# Redesigning a minibinder against a RapZ C-terminal domain protein

Target, a bacterial RapZ C-terminal domain-containing protein: MSFGHKFGPPRDLELLFDVRHLPNPFFVDGLRALTGSDRRVIKYLNAQPEVTETLRRFSELLDYLLPQYQREGKSYLTVGIGCTGGRHRSVMIANELAKRLRRNGFEAHAVHRDMRKSAPARN

Starting binder, 77 residues: GEEEEAAIRAEFATLSDEEAAREARRFARRLRERLARRFREEGEADEILIVFLPPPKPTREQALRYYLDYRRAYKRL

Folding the sequences together gives this model.
């Protein structure tokens, strides 16, 4: 089954960055159950050249686009990261992009999906 | 509607730049919270960034425009 709106950006997103091309901590012993906020996952991802390069390119794109959105009169925007199920890569990328944007003077907030919804709650 | 926005404009006319900016930031926080809630319930992306674009010290007129934009966006959610 295929729906056009499922494969287009959601109405509330101006941009969507798919990060599934990055090395996946899910397949690394000891990291599977952790999140992209855990120091060990962040350390693993920061050691990957693809992650560093992706962050640089996304940051540069946003640094280019945000002033243009400001000139067009846009008051805020939302950027999606990932599309499905990830707790590692998209969390780390979102947190790092928000940090970089804040250093550049933008009010940026990373919002994460409720992790309890994506896994059965047992605790 | 038009009457509600006219009332808001009249209220903002009594404010300083700093007061208007504070009101716009206060509503931006409400919008951020509602966007986050909708995203957690219905979003397809794993994460989102919400980026607010006003300058740090907007004029009263800029703050009013941002406030109305946030309010309209809030109502659509």
């Amino acid at each position: 089954m295929s729906f056009g709106h499922k494969f287009g950006p959601p109405r509330d997103l101006e941009l969507l960055f798919d990060v599934r091309h990055l090395p996946n901590p899910f397949f690394v012993d000891g990291l599977r159950a952790l999140t992209g906020s855990d120091r060990r996952v962040i350390k693993y991802l920061n050691a990957q050249p693809e992650v560093t390069e992706t962050l640089r390119r996304f940051s540069e794109l946003l640094d280019y686009l945000l002033p243009q959105y400001q000139r067009e009169g846009k008051s805020y925007l939302t950027v999606g990261i990932g599309c499905t199920g990830g707790r590692h890569r998209s969390v780390m990328i979102a947190n790092e992009l928000a940090k970089r944007l804040r250093r550049n003077g933008f009010e940026a907030h990373a919002v994460h999906r409720d992790m309890r919804k994506s896994a059965p709650a047992r605790n | 509607g038009e009457e509600e926005e006219a009332a808001i404009r009249a209220e903002f006319a009594t404010l300083s730049d700093e007061e208007a900016a504070r009101e716009a930031r206060r509503f931006a926080r409400r919008l951020r919270e509602r966007l986050a809630r909708r995203f957690r319930e219905e979003g397809e992306a794993d994460e989102i960034l919400i980026v607010f674009l006003p300058p740090p010290k907007p004029t009263r007129e800029q703050a009013l425009r941002y406030y109305l934009d946030y309010r309209r966006a809030y109502k659509r959610l």

The site centred on two target strands, Tyr76 to Ile81 and Ala108 to His112, with adjoining loops and helices. The binder's strand, Asp46 to Phe52, paired with both, while its second and third helices lay alongside. All structures and outcomes here are model predictions, untested by experiment.

## 1. E47S

The swap E47S was predicted to enhance affinity. In the binder's strand, Glu47 had packed against target Ser90, Val91, Ala94 and His112. Serine gave up most of this but kept hydrogen bonds to His112 and the Ile81 backbone, and binder Asp46 gained contact with target Gly82 and Ser90. A small, uncharged residue may have let the strand settle better. This became the running best.

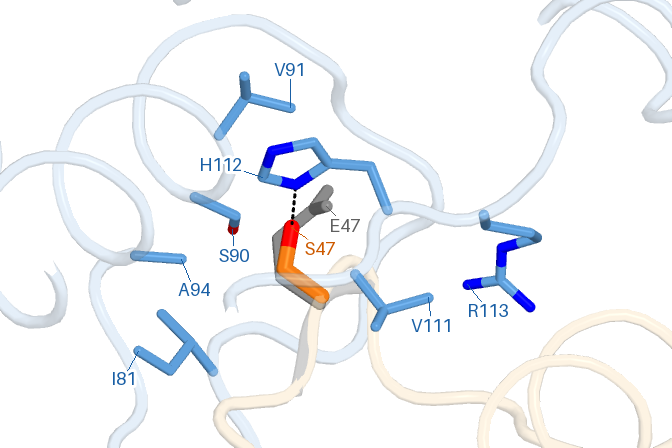
E47S near target Ile81, Ser90 and His112, with the old side chain gray, the new one orange and target residues blue. The close-ups each come from a single predicted structure, whose polar contacts are dashed; only those that persist from model to model count as bonds in the text.

## 2. L35M

L35M, in the second helix, left predicted affinity about the same. Methionine rested on target Tyr76 as leucine had, suggesting that either greasy side chain could cover the ring. The swap was not kept.

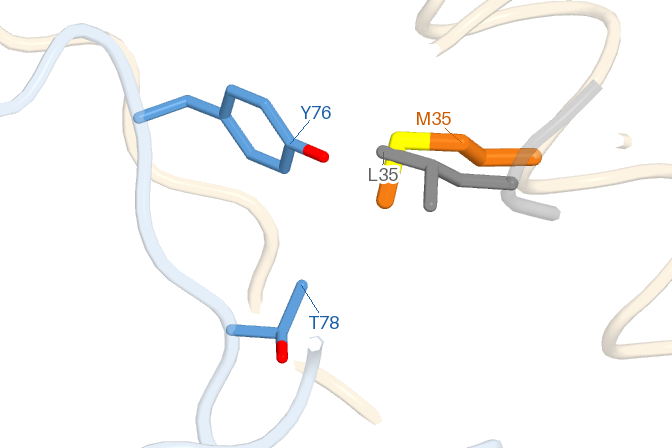
L35M beside target Tyr76 and Thr78.

## 3. D46Q

Predicted affinity decreased with D46Q. At the start of the binder's strand, Asp46 had hydrogen-bonded to target Ser90 and the backbone of Thr84, Gly85 and Gly86, and formed a salt bridge with Arg113. Glutamine lost these bonds. A short carboxylate probably suited the loop's backbone NH groups better than a longer, neutral amide.

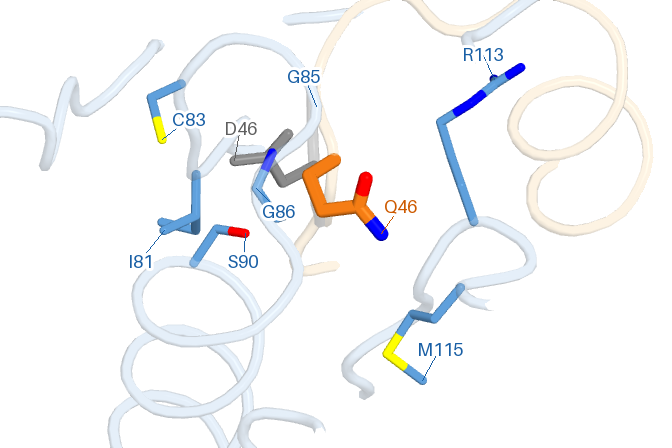
D46Q with target Gly85, Gly86, Ser90 and Arg113.

## 4. L49F

L49F was inferior by the score. The strand's Leu49 had sat among target Val79, Ala94, Leu97, Ala98 and Ala110. Phenylalanine kept these neighbours and also reached Leu62 and Leu101, so lost contacts did not explain the result. The ring may have crowded the pocket.

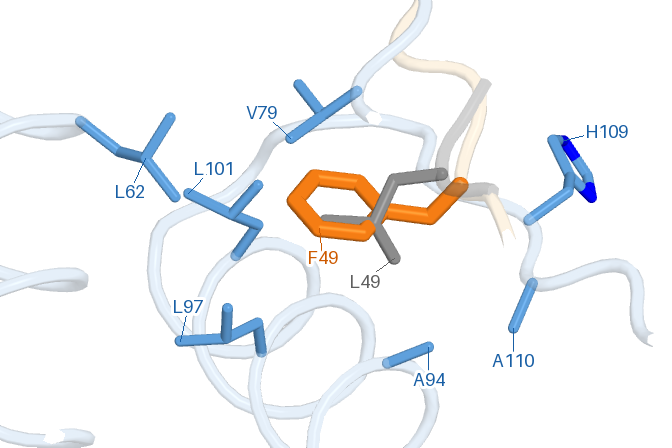
L49F among target Leu62, Val79, Leu97 and Leu101.

## 5. A45Y

A45Y, in the loop before the strand, was expected to reduce affinity. Tyrosine added contact with target Leu13 and Leu16, but binder Gly43 and Glu44 lost backbone bonds to target Arg113, and binder Asp46 lost its pairing with Ile81. Accommodating the ring seemed to disturb the turn.

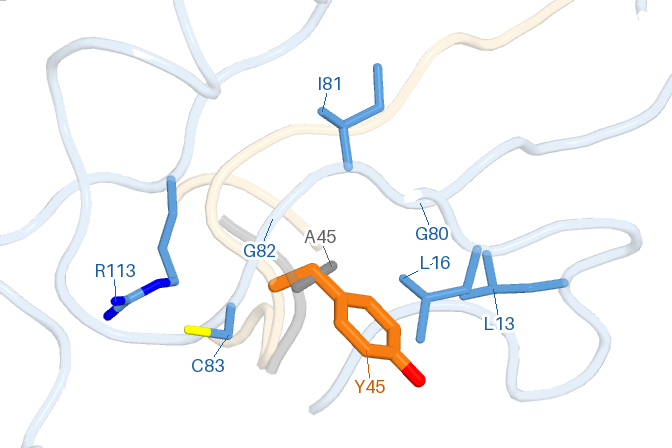
A45Y near target Leu13, Leu16 and Arg113.

## 6. E44H and L53H

Together, E44H and L53H were predicted to be harmful. Just beyond the strand, binder Leu53 had nestled among target Leu66, Tyr69, Tyr76, Leu77 and Phe106. The more polar histidine left this cluster for Glu107. In the earlier loop, position 44 traded a backbone bond to target Arg113 for contact with Leu16, Gly80 and Ile81. The whole binder shifted, and neither swap could be blamed alone.

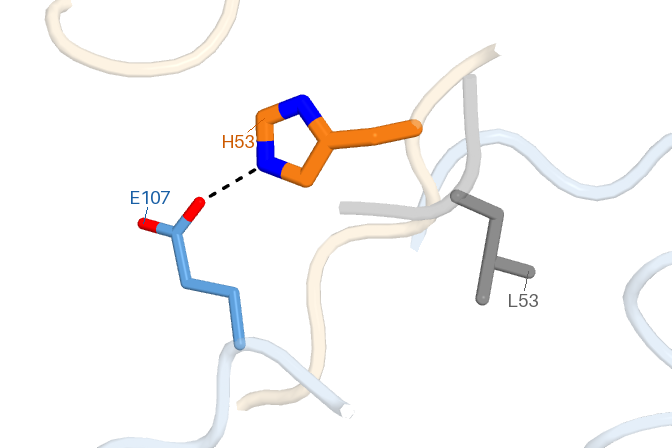
L53H beside target Glu107, with the old binder laid onto the new pose.

## 7. I48M and Y67A

The design with I48M and Y67A was superior by the score. In the strand, Ile48 had packed on target Val79 and Val111. Methionine reached Leu13 and Thr78 instead, keeping the backbone bond to Val111. Binder Arg40 and Pro54 gained backbone bonds to target Asp114 and Gln70, respectively.

Position 67, in the third helix, made no lasting target contact before or after. Methionine's flexible reach was a plausible cause, but the swaps were not separated. Both entered the running best.

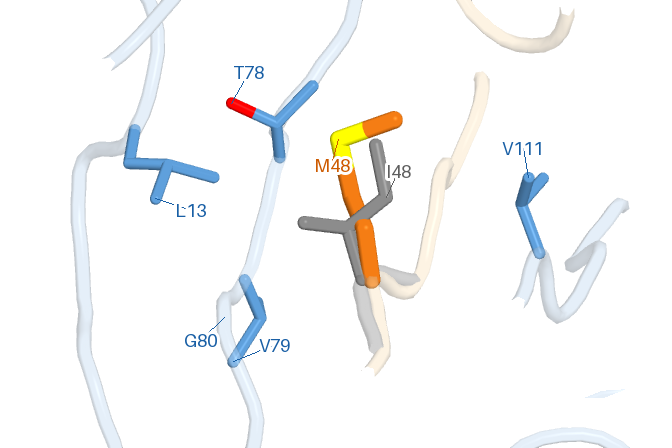
I48M with target Leu13, Thr78, Val79 and Val111.

## 8. M48K and F52S

Predicted affinity fell sharply with M48K and F52S. Lysine formed a salt bridge with target Glu14 but left Leu13. At the strand's end, serine lost the contacts that Phe52 had made with target Tyr76 and His109. The new charge pair apparently could not offset the combined loss of nonpolar packing.

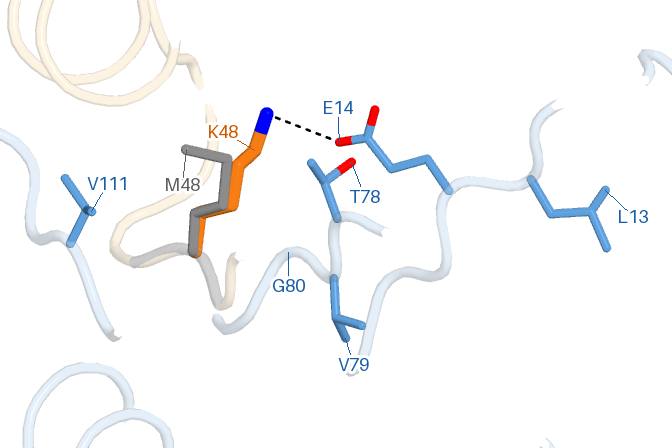
M48K near target Leu13, Glu14 and Thr78.

## 9. R76K

R76K was predicted to be harmless, though no improvement. Near the end of the binder's third helix, neither basic residue held a steady contact with the target. Arginine stayed.

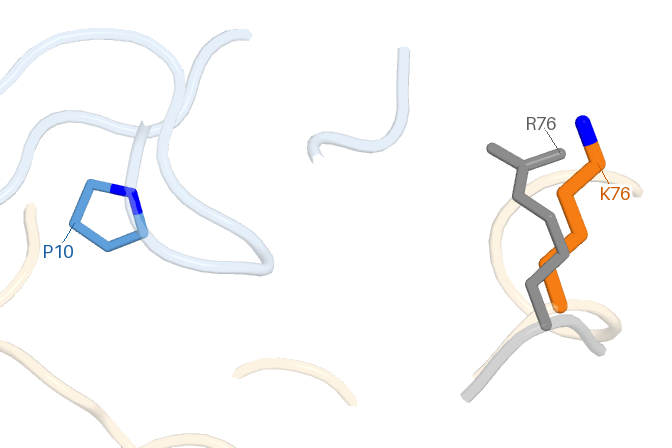
R76K shown with target Pro10.

## 10. F39S and I50L

F39S with I50L was expected to reduce affinity greatly. From the second helix, Phe39 had covered target Val111, His112 and Arg113, whereas serine only grazed Arg113. In the strand, position 50 moved from target Val111 to Tyr76. Uncovering Val111 from both sides may have been costly, though each swap's share was unknown.

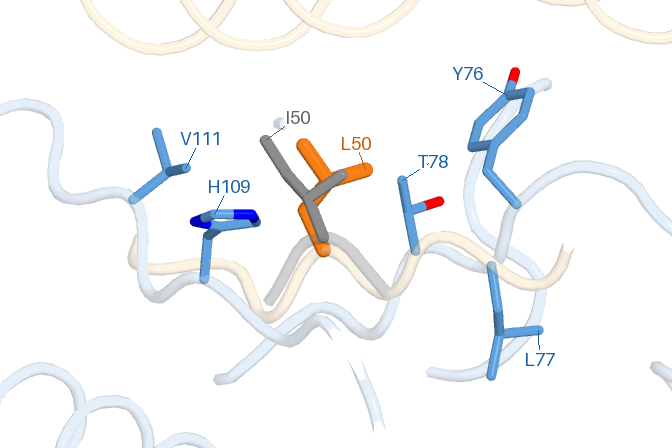
I50L with target Tyr76, His109 and Val111.

## 11. M48D

On its own, M48D lowered predicted affinity. Aspartate kept the backbone bond to target Val111 but lost methionine's packing on Leu13 and Thr78, and binder Leu49 withdrew from target Ala94 and Leu97. A short, charged side chain seemed a poor match for this largely nonpolar patch.

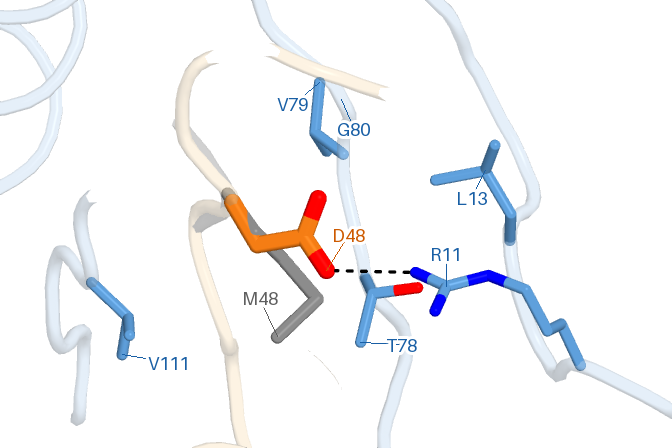
M48D near target Leu13, Thr78 and Val111.

## 12. E42Y

E42Y made little difference to the score. Neither residue engaged the target consistently from this spot at the end of the second helix. Binder Glu44 gained a salt bridge with target Arg11, to no clear benefit, and the running best stood.

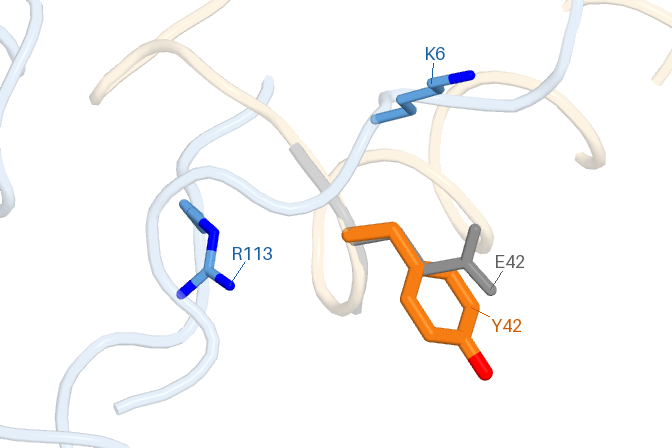
E42Y shown with target Lys6 and Arg113.

## 13. D46F and M48D

Combining D46F and M48D was predicted to be very harmful. Phenylalanine abandoned Asp46's hydrogen bonds to the target loop from Cys83 to Gly86 and lay against Leu16 and Gly80. Position 48 again lost target Leu13. Since M48D alone had cost less, removing the carboxylate at 46 probably deepened the loss.

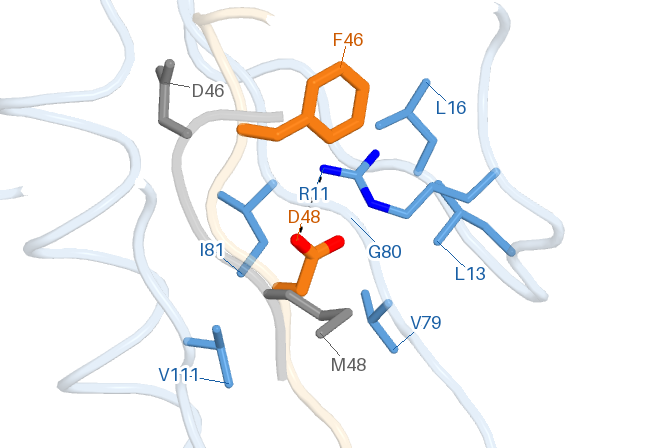
D46F and M48D near target Leu13, Leu16, Gly80 and Ile81.

## 14. M48R and R76A

The pair M48R and R76A was inferior by the score. Arginine retained methionine's contacts with target Leu13, Thr78 and Val111, and binder position 76 remained out of steady contact, so the contacts offered no explanation. Charge at 48 may have been unwelcome, but an effect of R76A could not be excluded.

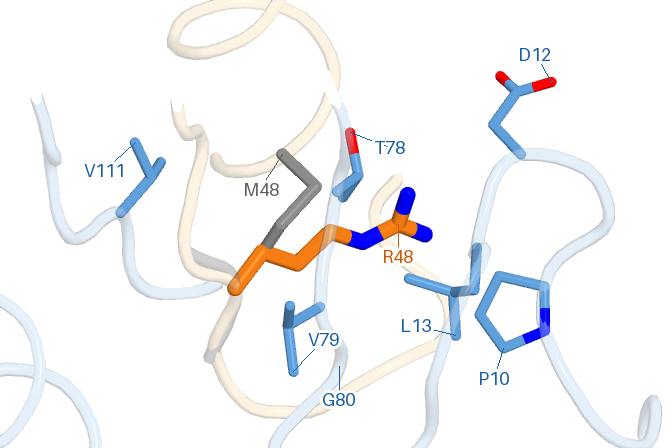
M48R with target Leu13, Thr78 and Val111.

## 15. E44N

With E44N, predicted affinity was essentially unchanged. Glu44, in the binder's loop, had only brushed target Cys83, while asparagine leaned on Pro9 and Pro10. These contacts seemed to add little, and the swap was not kept.

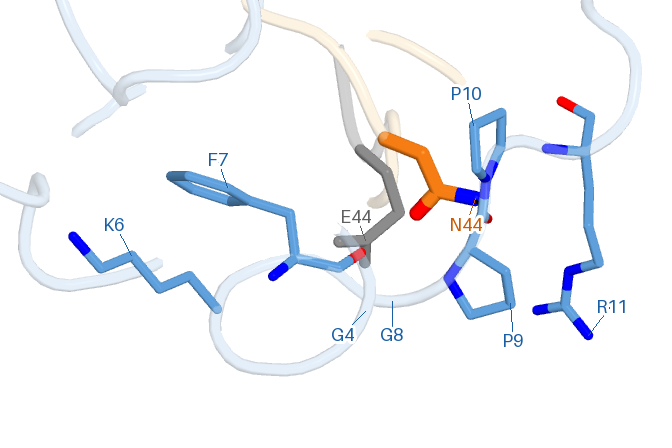
E44N near target Pro9 and Pro10.

## 16. L35M and P54F

L35M and P54F together were predicted to be neutral. Methionine again replaced leucine against target Tyr76. In the loop after the strand, phenylalanine lost Pro54's backbone bond to target Gln70 and made only glancing contact with Gln70 and Ser75. That bond appeared dispensable, and the running best was unchanged.

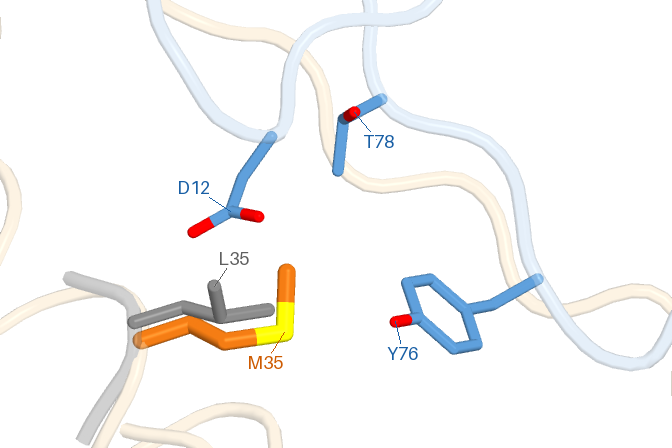
L35M with target Asp12, Tyr76 and Thr78.

## 17. D46T

D46T was expected to reduce affinity. Threonine hydrogen-bonded to target His112 but lost aspartate's bonds to the loop from Cys83 to Gly86. The binder shifted, drawing its Phe39 off target Val111 and His112. Being small and polar was apparently not enough at position 46.

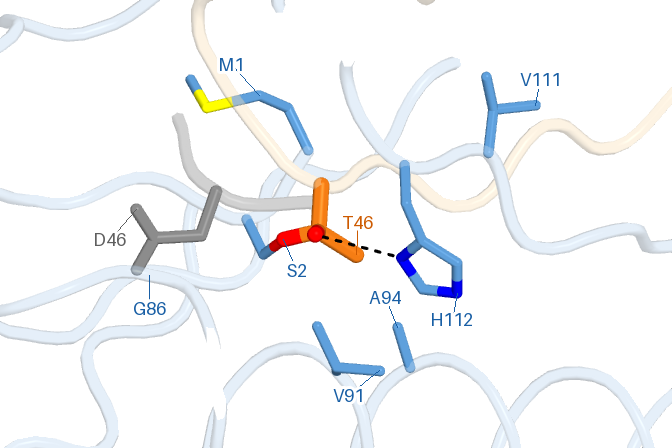
D46T near target Gly86, Val91 and His112.

## 18. S47K and L53V

Predicted affinity dropped steeply with S47K and L53V. Lysine left serine's partners, target Ile81, Ser90 and His112, and took up Leu13, Thr78 and Val111, previously the partners of binder Met48. This suggested that the strand had slipped out of register as the binder moved. The shorter valine left the pocket by target Leu66 and Phe106 for Glu107. Either swap could have driven the shift.

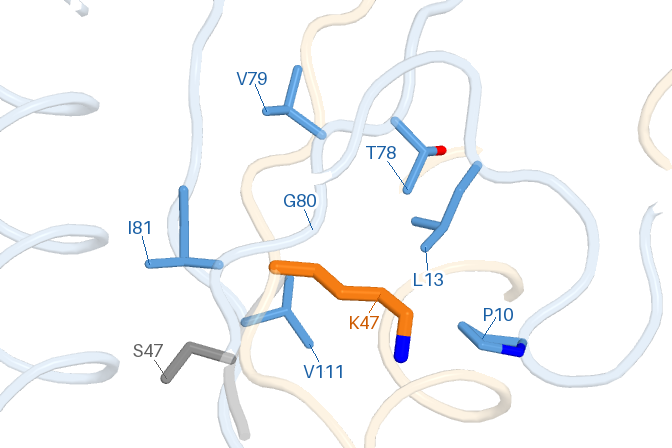
S47K with target Leu13, Thr78, Ile81 and Val111.

## The overall best

Design 7, carrying E47S, I48M and Y67A, was the best overall. It was far superior to the start by the score, and its interface was modelled with confidence.

Final sequence: GEEEEAAIRAEFATLSDEEAAREARRFARRLRERLARRFREEGEADSMLIVFLPPPKPTREQALRYALDYRRAYKRL

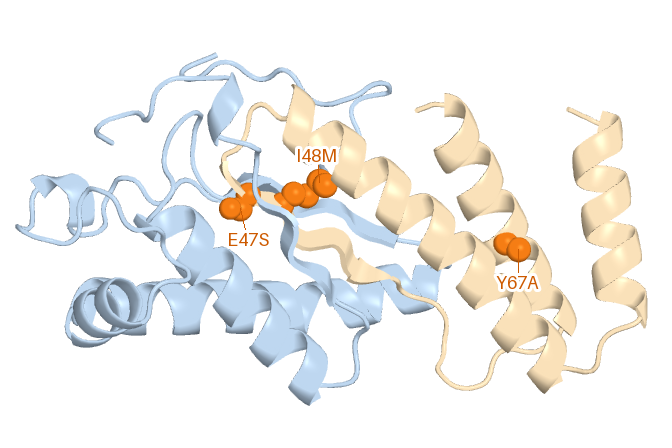
The whole final complex, with the target pale blue, the binder pale orange and side chains that differ from the start as orange spheres.

## What this target wants

The predictions favored a binder strand paired with both target strands and anchored by Asp46, whose carboxylate engaged the target loop from Cys83 to Gly86. Glutamine and threonine were poorer substitutes. Position 47 did best with a small serine beside target His112, position 48 with nonpolar methionine over target Leu13 and Thr78, and position 49 with leucine rather than phenylalanine in the hydrophobic pocket.

Binder Phe39 and Ile50 covered target Val111, Phe52 lay on Tyr76 and His109, and Leu53 sat by Leu66 and Phe106. These appeared worth keeping as sizeable hydrophobic residues, although they were changed only in paired swaps. Binder Leu31, Leu35, Tyr70 and Ala73 also packed around target Tyr76.

The predictions argued against bulk at binder positions 45 and 49, charge at 48, and changes that displaced the strand. The swaps L35M, E42Y, E44N, P54F and R76K appeared tolerable but offered no predicted gain.